The starting design is an 82-residue minibinder whose first two helices lie against a putative cytoplasmic protein from bacteria. All structures and binding outcomes here are computed predictions, and none is measured experimentally.

Target sequence: MRDTDDLFAHLARSRFRSRFRLGAREADYLQKRGLDTVLEHADAFVADRLAPAQPKNDGRQTPMRNHPVFIAQHATATCCRSCLEKWHRIPQQVALDATQQAYVVGVIKRWLQGQR

Starting binder sequence: SEEEEEERAYEKEMRDENREFLKESKAGGNLEDLKEFEKFLENYKDEVNEDNEDLLEIMKETKELIKKMDSGEGGSLKKKKQ

Predicted structure:
Amino acid sequence: MRDTDDLFAHLARSRFRSRFRLGAREADYLQKRGLDTVLEHADAFVADRLAPAQPKNDGRQTPMRNHPVFIAQHATATCCRSCLEKWHRIPQQVALDATQQAYVVGVIKRWLQGQR
Amino acid sequence: SEEEEEERAYEKEMRDENREFLKESKAGGNLEDLKEFEKFLENYKDEVNEDNEDLLEIMKETKELIKKMDSGEGGSLKKKKQ
Repeated sequence: MRDTDDLFAHLARSRFRSRFRLGAREADYLQKRGLDTVLEHADAFVADRLAPAQPKNDGRQTPMRNHPVFIAQHATATCCRSCLEKWHRIPQQVALDATQQAYVVGVIKRWLQGQR
Repeated sequence: SEEEEEERAYEKEMRDENREFLKESKAGGNLEDLKEFEKFLENYKDEVNEDNEDLLEIMKETKELIKKMDSGEGGSLKKKKQ
């Protein structure tokens, strides 16, 4: 896991990761549902789709739109296990524990808060 | 309908942003960003209509650019110190 301030400084230097923004649909969803509800969704998405040691369709399981968490995952490189290893120093082939899952959701939360 | 117009606007915006990213990459992008972009385009293709010829062209150009940068990077790059 990485220091979050250091992580966001590195993300800001990546031209690919820096291009992601909430679209109008995702921003409206976040506003109507509220951050707390959206983060409950993030908990479930991370636990179900990302946490397994070998997730099915790793690298293709995080959708591109229709939920603000999905956009945040692409923006923060929390979208697949290889991205977690490269950007967040979380090893592949080992299931995420509760601390690692909370870290990932915390990164997502910080990015969503910065989109205000 | 408003929903159909919003969808077309999203697709147009995404197409314009993808073309701009590719244009910038040709002018001075790096290989790592471009490989991440290629993976993004493949995931995006899974979510859009398969008959999206513009997206397929962008993907083809991206793959060609990656190949050129890999081939150029594979040359005598290690011996150049300036």

The binder's Phe21 (helix 1), Phe37 and Phe40 (helix 2) gather around target Phe16, while Phe40 and Tyr44 meet target Met64. Binder glutamates form salt bridges with the target's Arg15, Arg17, Arg65 and Lys86. Each design is made from, and compared with, the best so far, called the baseline.

## Design 1

Arginine goes in place of Tyr10, which rests against target Arg65, and leucine in place of Phe40, which contacts target Phe16, Phe20 and Met64. The design is predicted to bind worse. It has no reliable pose, so contacts cannot explain the loss.

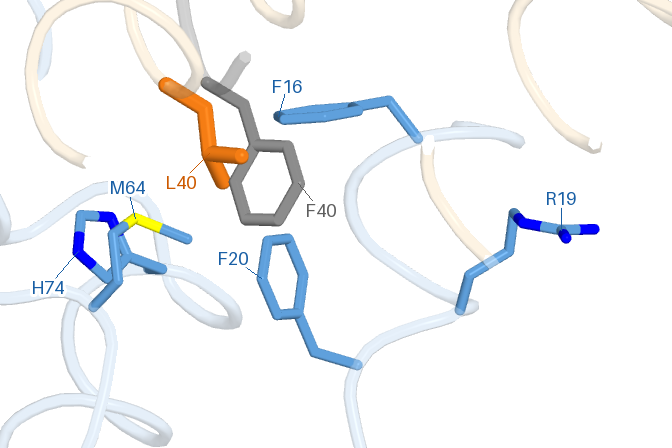
Leucine in place of Phe40 near target Phe16, Phe20 and Met64, with the old side chain gray, the new orange and target residues blue. Throughout, dashed lines are the polar contacts of just the one model drawn; the discussion ignores those that don't recur across predictions.

## Design 2

This design has glutamine in place of Glu24, methionine in place of Phe40 and aspartate in place of Glu47. The original residues meet target Arg15, the Phe16 patch, and Pro63 and Met64, respectively. The modelled interaction gets weaker, and the binder's placement is too uncertain to interpret.

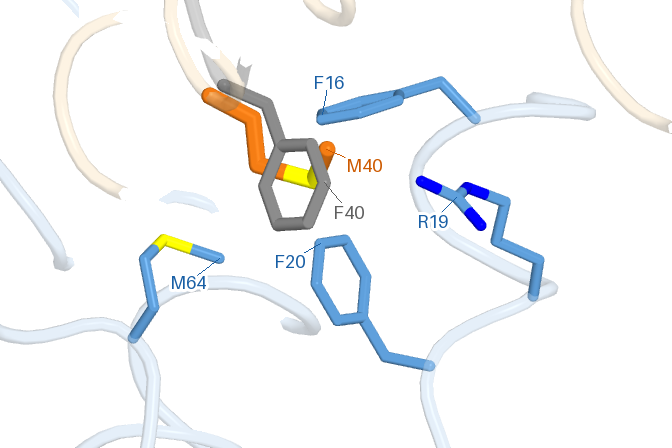
Methionine in place of Phe40, near target Phe16, Phe20 and Met64.

## Design 3

Helix 2 receives aspartate in place of Glu36, which touches target Phe16, Arg17, Lys86 and Trp87, and glutamine in place of Glu47, beside target Pro63 and Met64. Predicted binding is far better, and both mutations enter the baseline.

Asp36 keeps both salt bridges and the hydrogen bond to Trp87, and adds packing against Arg17. Gln47 gains a hydrogen bond to the backbone of target Thr62. The shorter acid may fit its basic site more snugly, and an amide can donate hydrogen bonds where a carboxylate cannot, but neither mutation is tested alone.

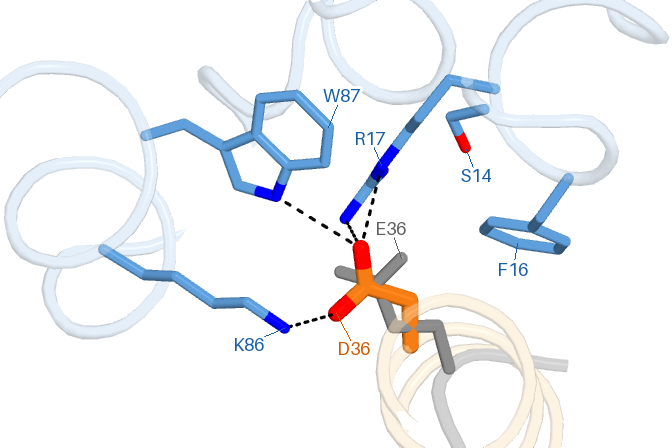
Aspartate in place of Glu36, with target Arg17, Lys86 and Trp87.

## Design 4

The mutations are phenylalanine in place of Tyr10, against target Arg65, and alanine in place of Asp46, which forms a salt bridge with target Arg60. The modelled interaction gets stronger, and both are carried forward.

Phe10 reaches target Met64 as well as Arg65, Ala46 rests on Arg60, and binder Glu32 gains a hydrogen bond to target His10. Added nonpolar contact may outweigh the loss of the salt bridge and of Gln47's contacts with target Pro63 and Met64.

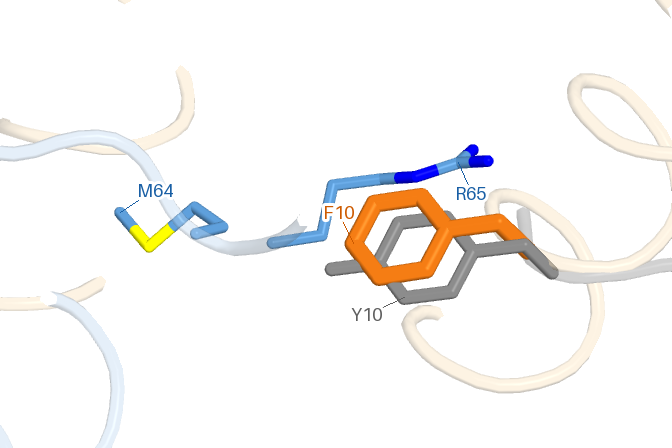
Phenylalanine in place of Tyr10, with target Met64 and Arg65.

## Design 5

Valine is put in place of Asp33, which hydrogen-bonds to target Ser14 and the Arg15 backbone, and proline in place of Phe37, on target Phe16. The result is predicted to bind far worse and lacks a dependable pose. Valine's side chain cannot form those bonds, and proline probably distorts helix 2.

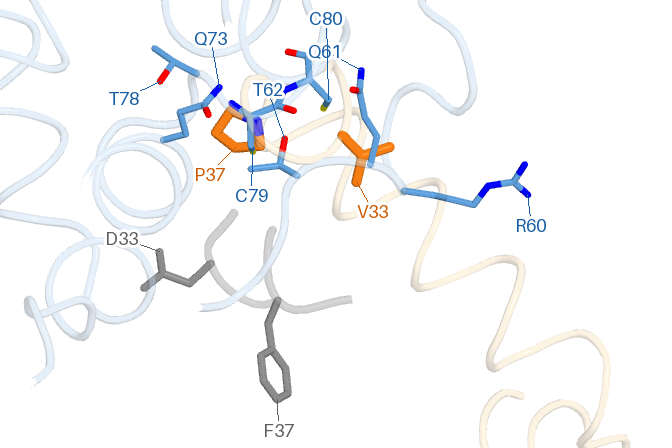
Valine in place of Asp33 and proline in place of Phe37, overlaid on the baseline pose, with target Arg60, Thr62 and Cys79 drawn.

## Design 6

Aspartate stands in place of Glu24, the salt-bridge partner of target Arg15, and tyrosine in place of Gly29, a loop residue grazing that arginine. The modelled interaction weakens. Asp24 hardly reaches Arg15, Tyr29 finds no lasting contact, and Glu32 loses its bond to target His10. Position 24 may need glutamate's length.

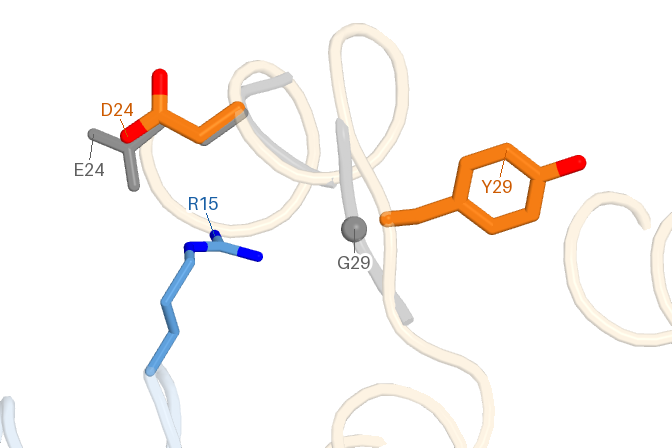
Aspartate in place of Glu24 and tyrosine in place of Gly29, with target Arg15.

## Design 7

The binder takes methionine in place of Glu32, which contacts target His10 and Lys86, and lysine in place of Tyr44, on target Met64. Binding is predicted to be much worse. No trustworthy pose emerges, though trading negative for positive charge plausibly suits this basic surface poorly.

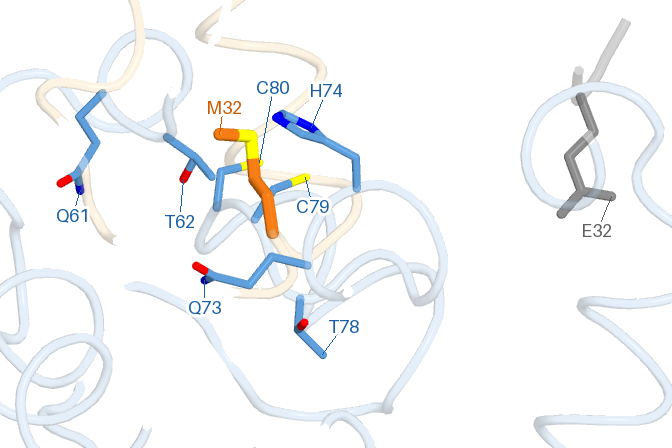
Methionine in place of Glu32, overlaid on the baseline pose, with target Gln61, His74 and Cys79 drawn.

## Design 8

Serine in place of Glu32, beside target His10 and Lys86, accompanies leucine in place of Phe37, on target Phe16. The modelled interaction gets far weaker. Ser32 hydrogen-bonds to Lys86 but not His10, and Leu37 still meets Phe16, so the contacts do not readily explain so large a loss.

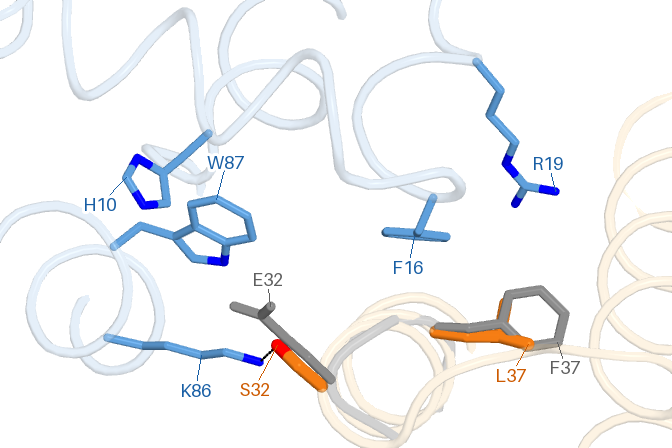
Serine in place of Glu32 and leucine in place of Phe37, with target His10, Phe16 and Lys86.

## Design 9

Here glycine is in place of Phe10, which covers target Met64 and Arg65, and isoleucine in place of Phe37, on target Phe16. This design is predicted to bind far worse. Gly10 only brushes Arg65, while Ile37 still touches Phe16. Losing the rings, along with glycine's tendency to loosen helices, may outweigh contacts gained by binder Met14 and Gln47.

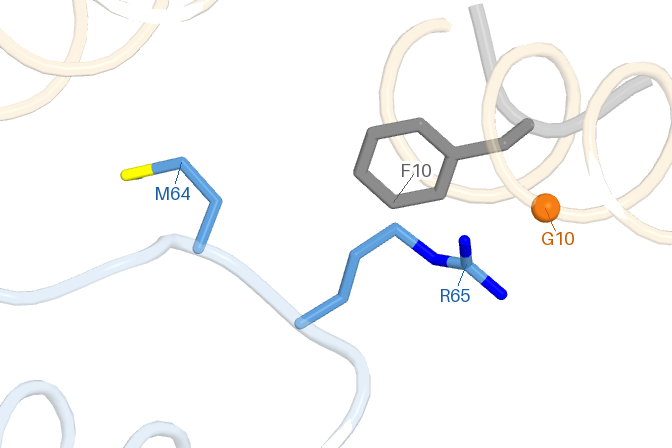
Glycine in place of Phe10, with target Met64 and Arg65.

## Design 10

Arginine goes in place of Phe10, on target Met64 and Arg65, and serine in place of Asp33, which engages target Ser14, Arg15 and Phe16. The modelled interaction becomes much weaker, with no reliable placement. Repulsion between Arg10 and target Arg65 could contribute, as in Design 1.

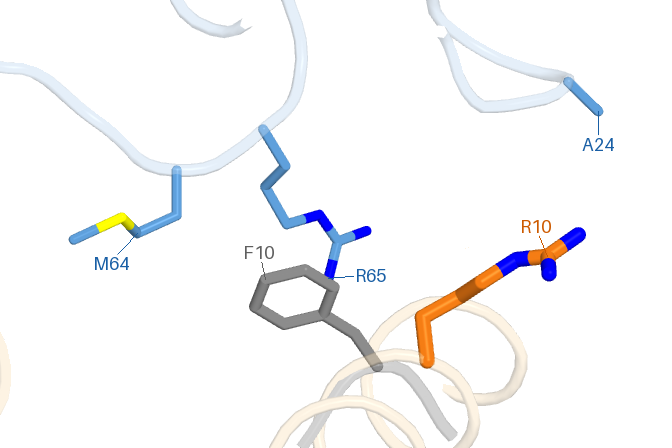
Arginine in place of Phe10, overlaid on the baseline pose, with target Met64 and Arg65.

## Design 11

This design carries isoleucine in place of Met14, which touches target Met64, and tryptophan in place of Glu32, next to target His10 and Lys86. It is predicted to bind far worse. The pose is uncertain, so strain from a branched helix residue or a bulky indole remains conjecture.

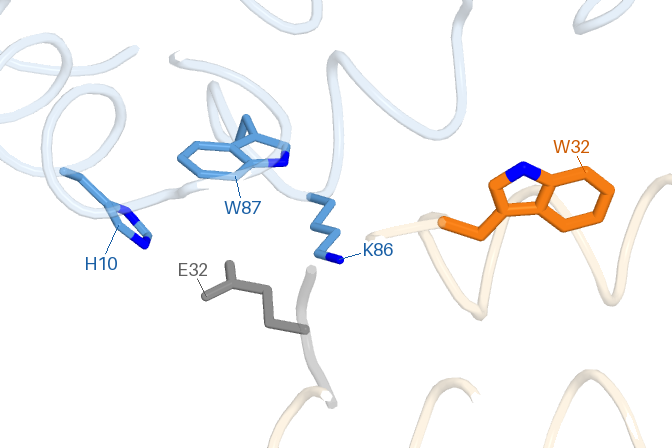
Tryptophan in place of Glu32, overlaid on the baseline pose, with target His10, Lys86 and Trp87.

## Design 12

Glutamine is introduced in place of Asp36, which pairs with target Arg17 and Lys86, and valine in place of Lys39, which hydrogen-bonds to target Ser82. A far weaker modelled interaction follows. Gln36 hydrogen-bonds to target Arg17 and Trp87 but forms neither salt bridge, and Val39 has no stable partner. The lost polar contacts are a likely cause.

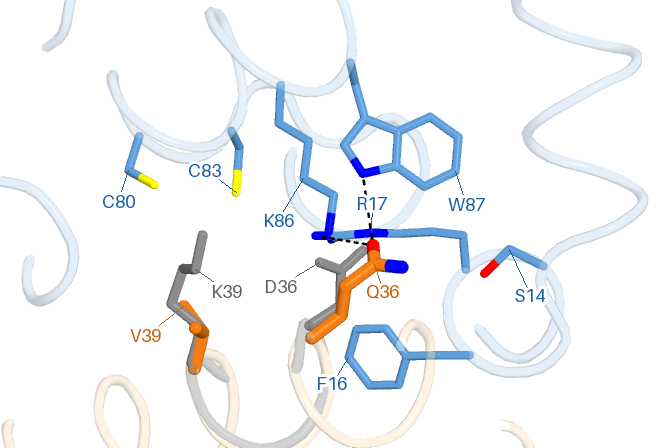
Glutamine in place of Asp36 and valine in place of Lys39, with target Arg17, Lys86 and Trp87.

## Design 13

The mutations are asparagine in place of Glu6, lysine in place of Glu17 and glutamate in place of Asn43. Glu6 pairs with target Arg25, Glu17's backbone bonds to target Arg19, and Asn43 lies along target Gly59, Arg60, Thr62 and Met64. The design is predicted to bind better and becomes the baseline.

Lys17 and Glu43 keep their predecessors' contacts. Asn6 only grazes target Arg25 and Arg65, but binder Glu3 takes over the Arg25 salt bridge, and Lys39 gains contact with target Cys83. Glu43 may complement the charge of Arg60, although no mutation can be credited individually.

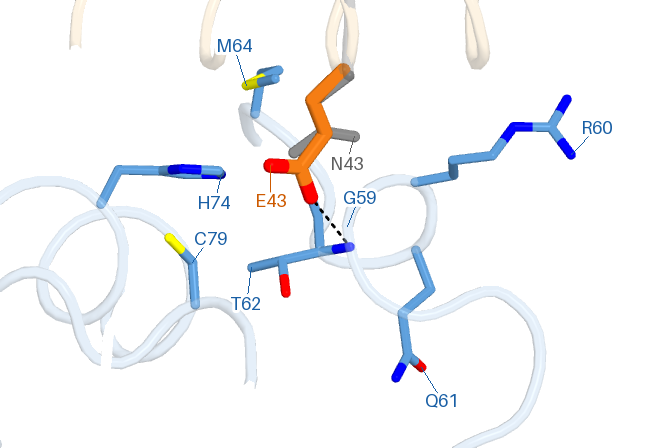
Glutamate in place of Asn43, with target Gly59, Arg60, Thr62 and Met64.

## Design 14

Tryptophan goes in place of Phe40, among target Phe16, Phe20, Met64 and His74, and phenylalanine in place of Tyr44, on Met64. The modelled interaction gets weaker. Both rings keep their partners, but despite gains elsewhere, binder Met14 leaves Met64 and Glu43 loses its bond to target Thr62. The larger indole may displace these neighbours.

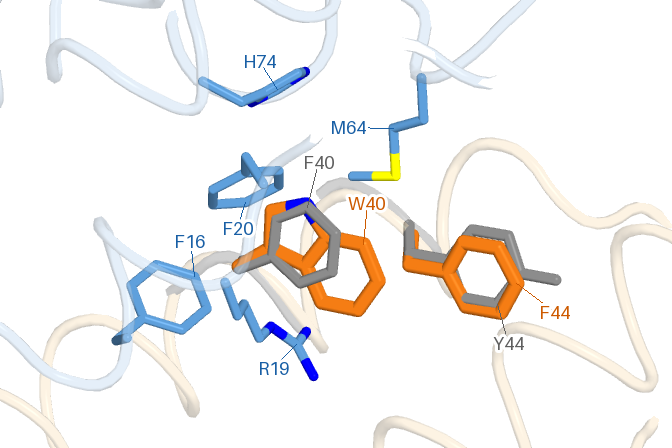
Tryptophan in place of Phe40 and phenylalanine in place of Tyr44, with target Phe16, Phe20 and Met64.

## Design 15

Valine in place of Phe21, against target Arg15, Phe16 and Arg19, is combined with alanine in place of Asp36, which bonds to target Arg17, Lys86 and Trp87. Predicted binding is far worse, and no credible pose results. Both replacements are probably too small to maintain the original contacts.

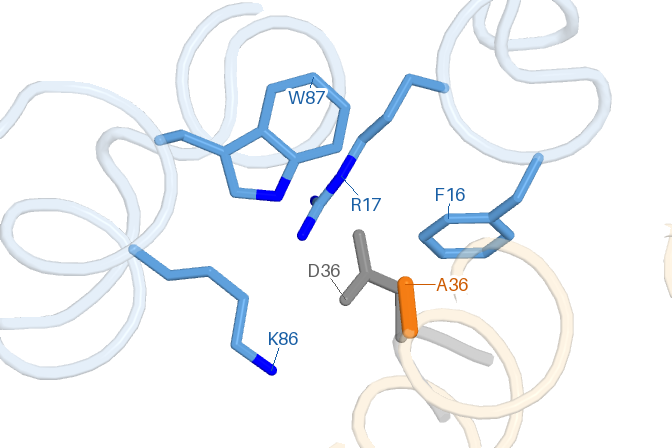
Alanine in place of Asp36, with target Arg17, Lys86 and Trp87.

## Design 16

This design has aspartate in place of Glu32, on target Lys86, tryptophan in place of Phe40, in the target's Phe16 patch, and alanine in place of Leu77, a loop residue without lasting target contact. It is predicted to bind worse.

Asp32 gains a salt bridge to Lys86, and Ala77 stays unengaged. Trp40 keeps the patch, but binder Met14 and Glu43 lose the same contacts as in Design 14, again suggesting that tryptophan is too large.

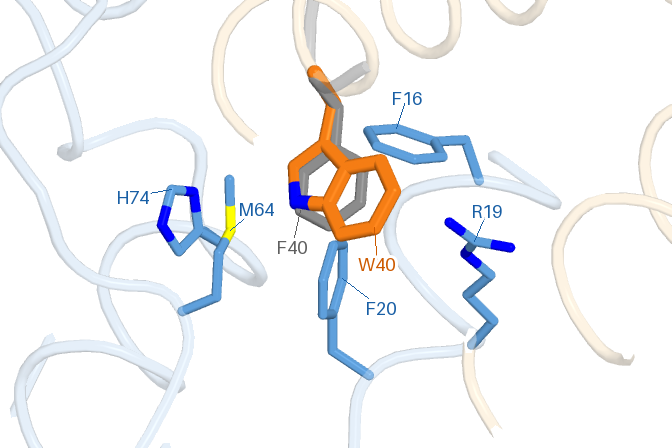
Tryptophan in place of Phe40, with target Phe16, Phe20, Met64 and His74.

## Final design and target preferences

Design 13 is the best overall and is predicted to bind far better than the start, with a confidently modelled interface. It carries Asn6, Phe10, Lys17, Asp36, Glu43, Ala46 and Gln47.

Final binder sequence: SEEEENERAFEKEMRDKNREFLKESKAGGNLEDLKDFEKFLEEYKAQVNEDNEDLLEIMKETKELIKKMDSGEGGSLKKKKQ

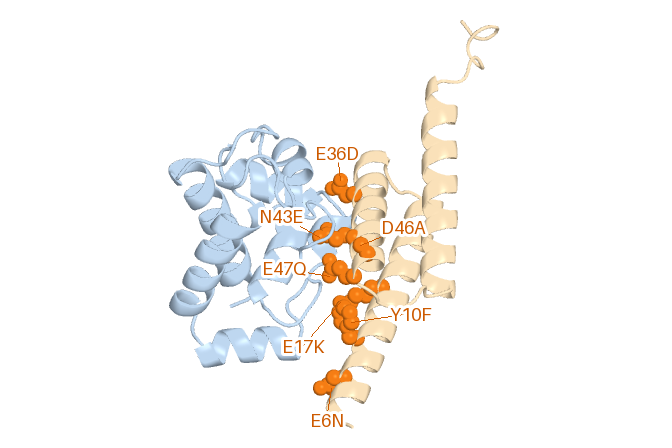
The final complex, with the target pale blue, the binder pale orange and mutated side chains as orange spheres.

Because mutations always come in groups, preferences at single positions are inferred. The predictions favor phenylalanines at binder positions 21, 37 and 40 around target Phe16, with binder Phe10, Met14 and Tyr44 covering target Met64. Around this core they favor acids of suitable length: Asp36 for target Arg17, Lys86 and Trp87, Asp33 for Ser14, Glu24 for Arg15 and Glu32 beside Lys86. Binder Glu43 and Gln47 supply hydrogen bonds to the target's Thr62 backbone.

The predictions disfavor removing the aromatic rings, enlarging position 40 to tryptophan, neutralizing the acids at 32, 33 or 36, placing positive charge at 10 or 44, and putting glycine or proline into the contacting helices.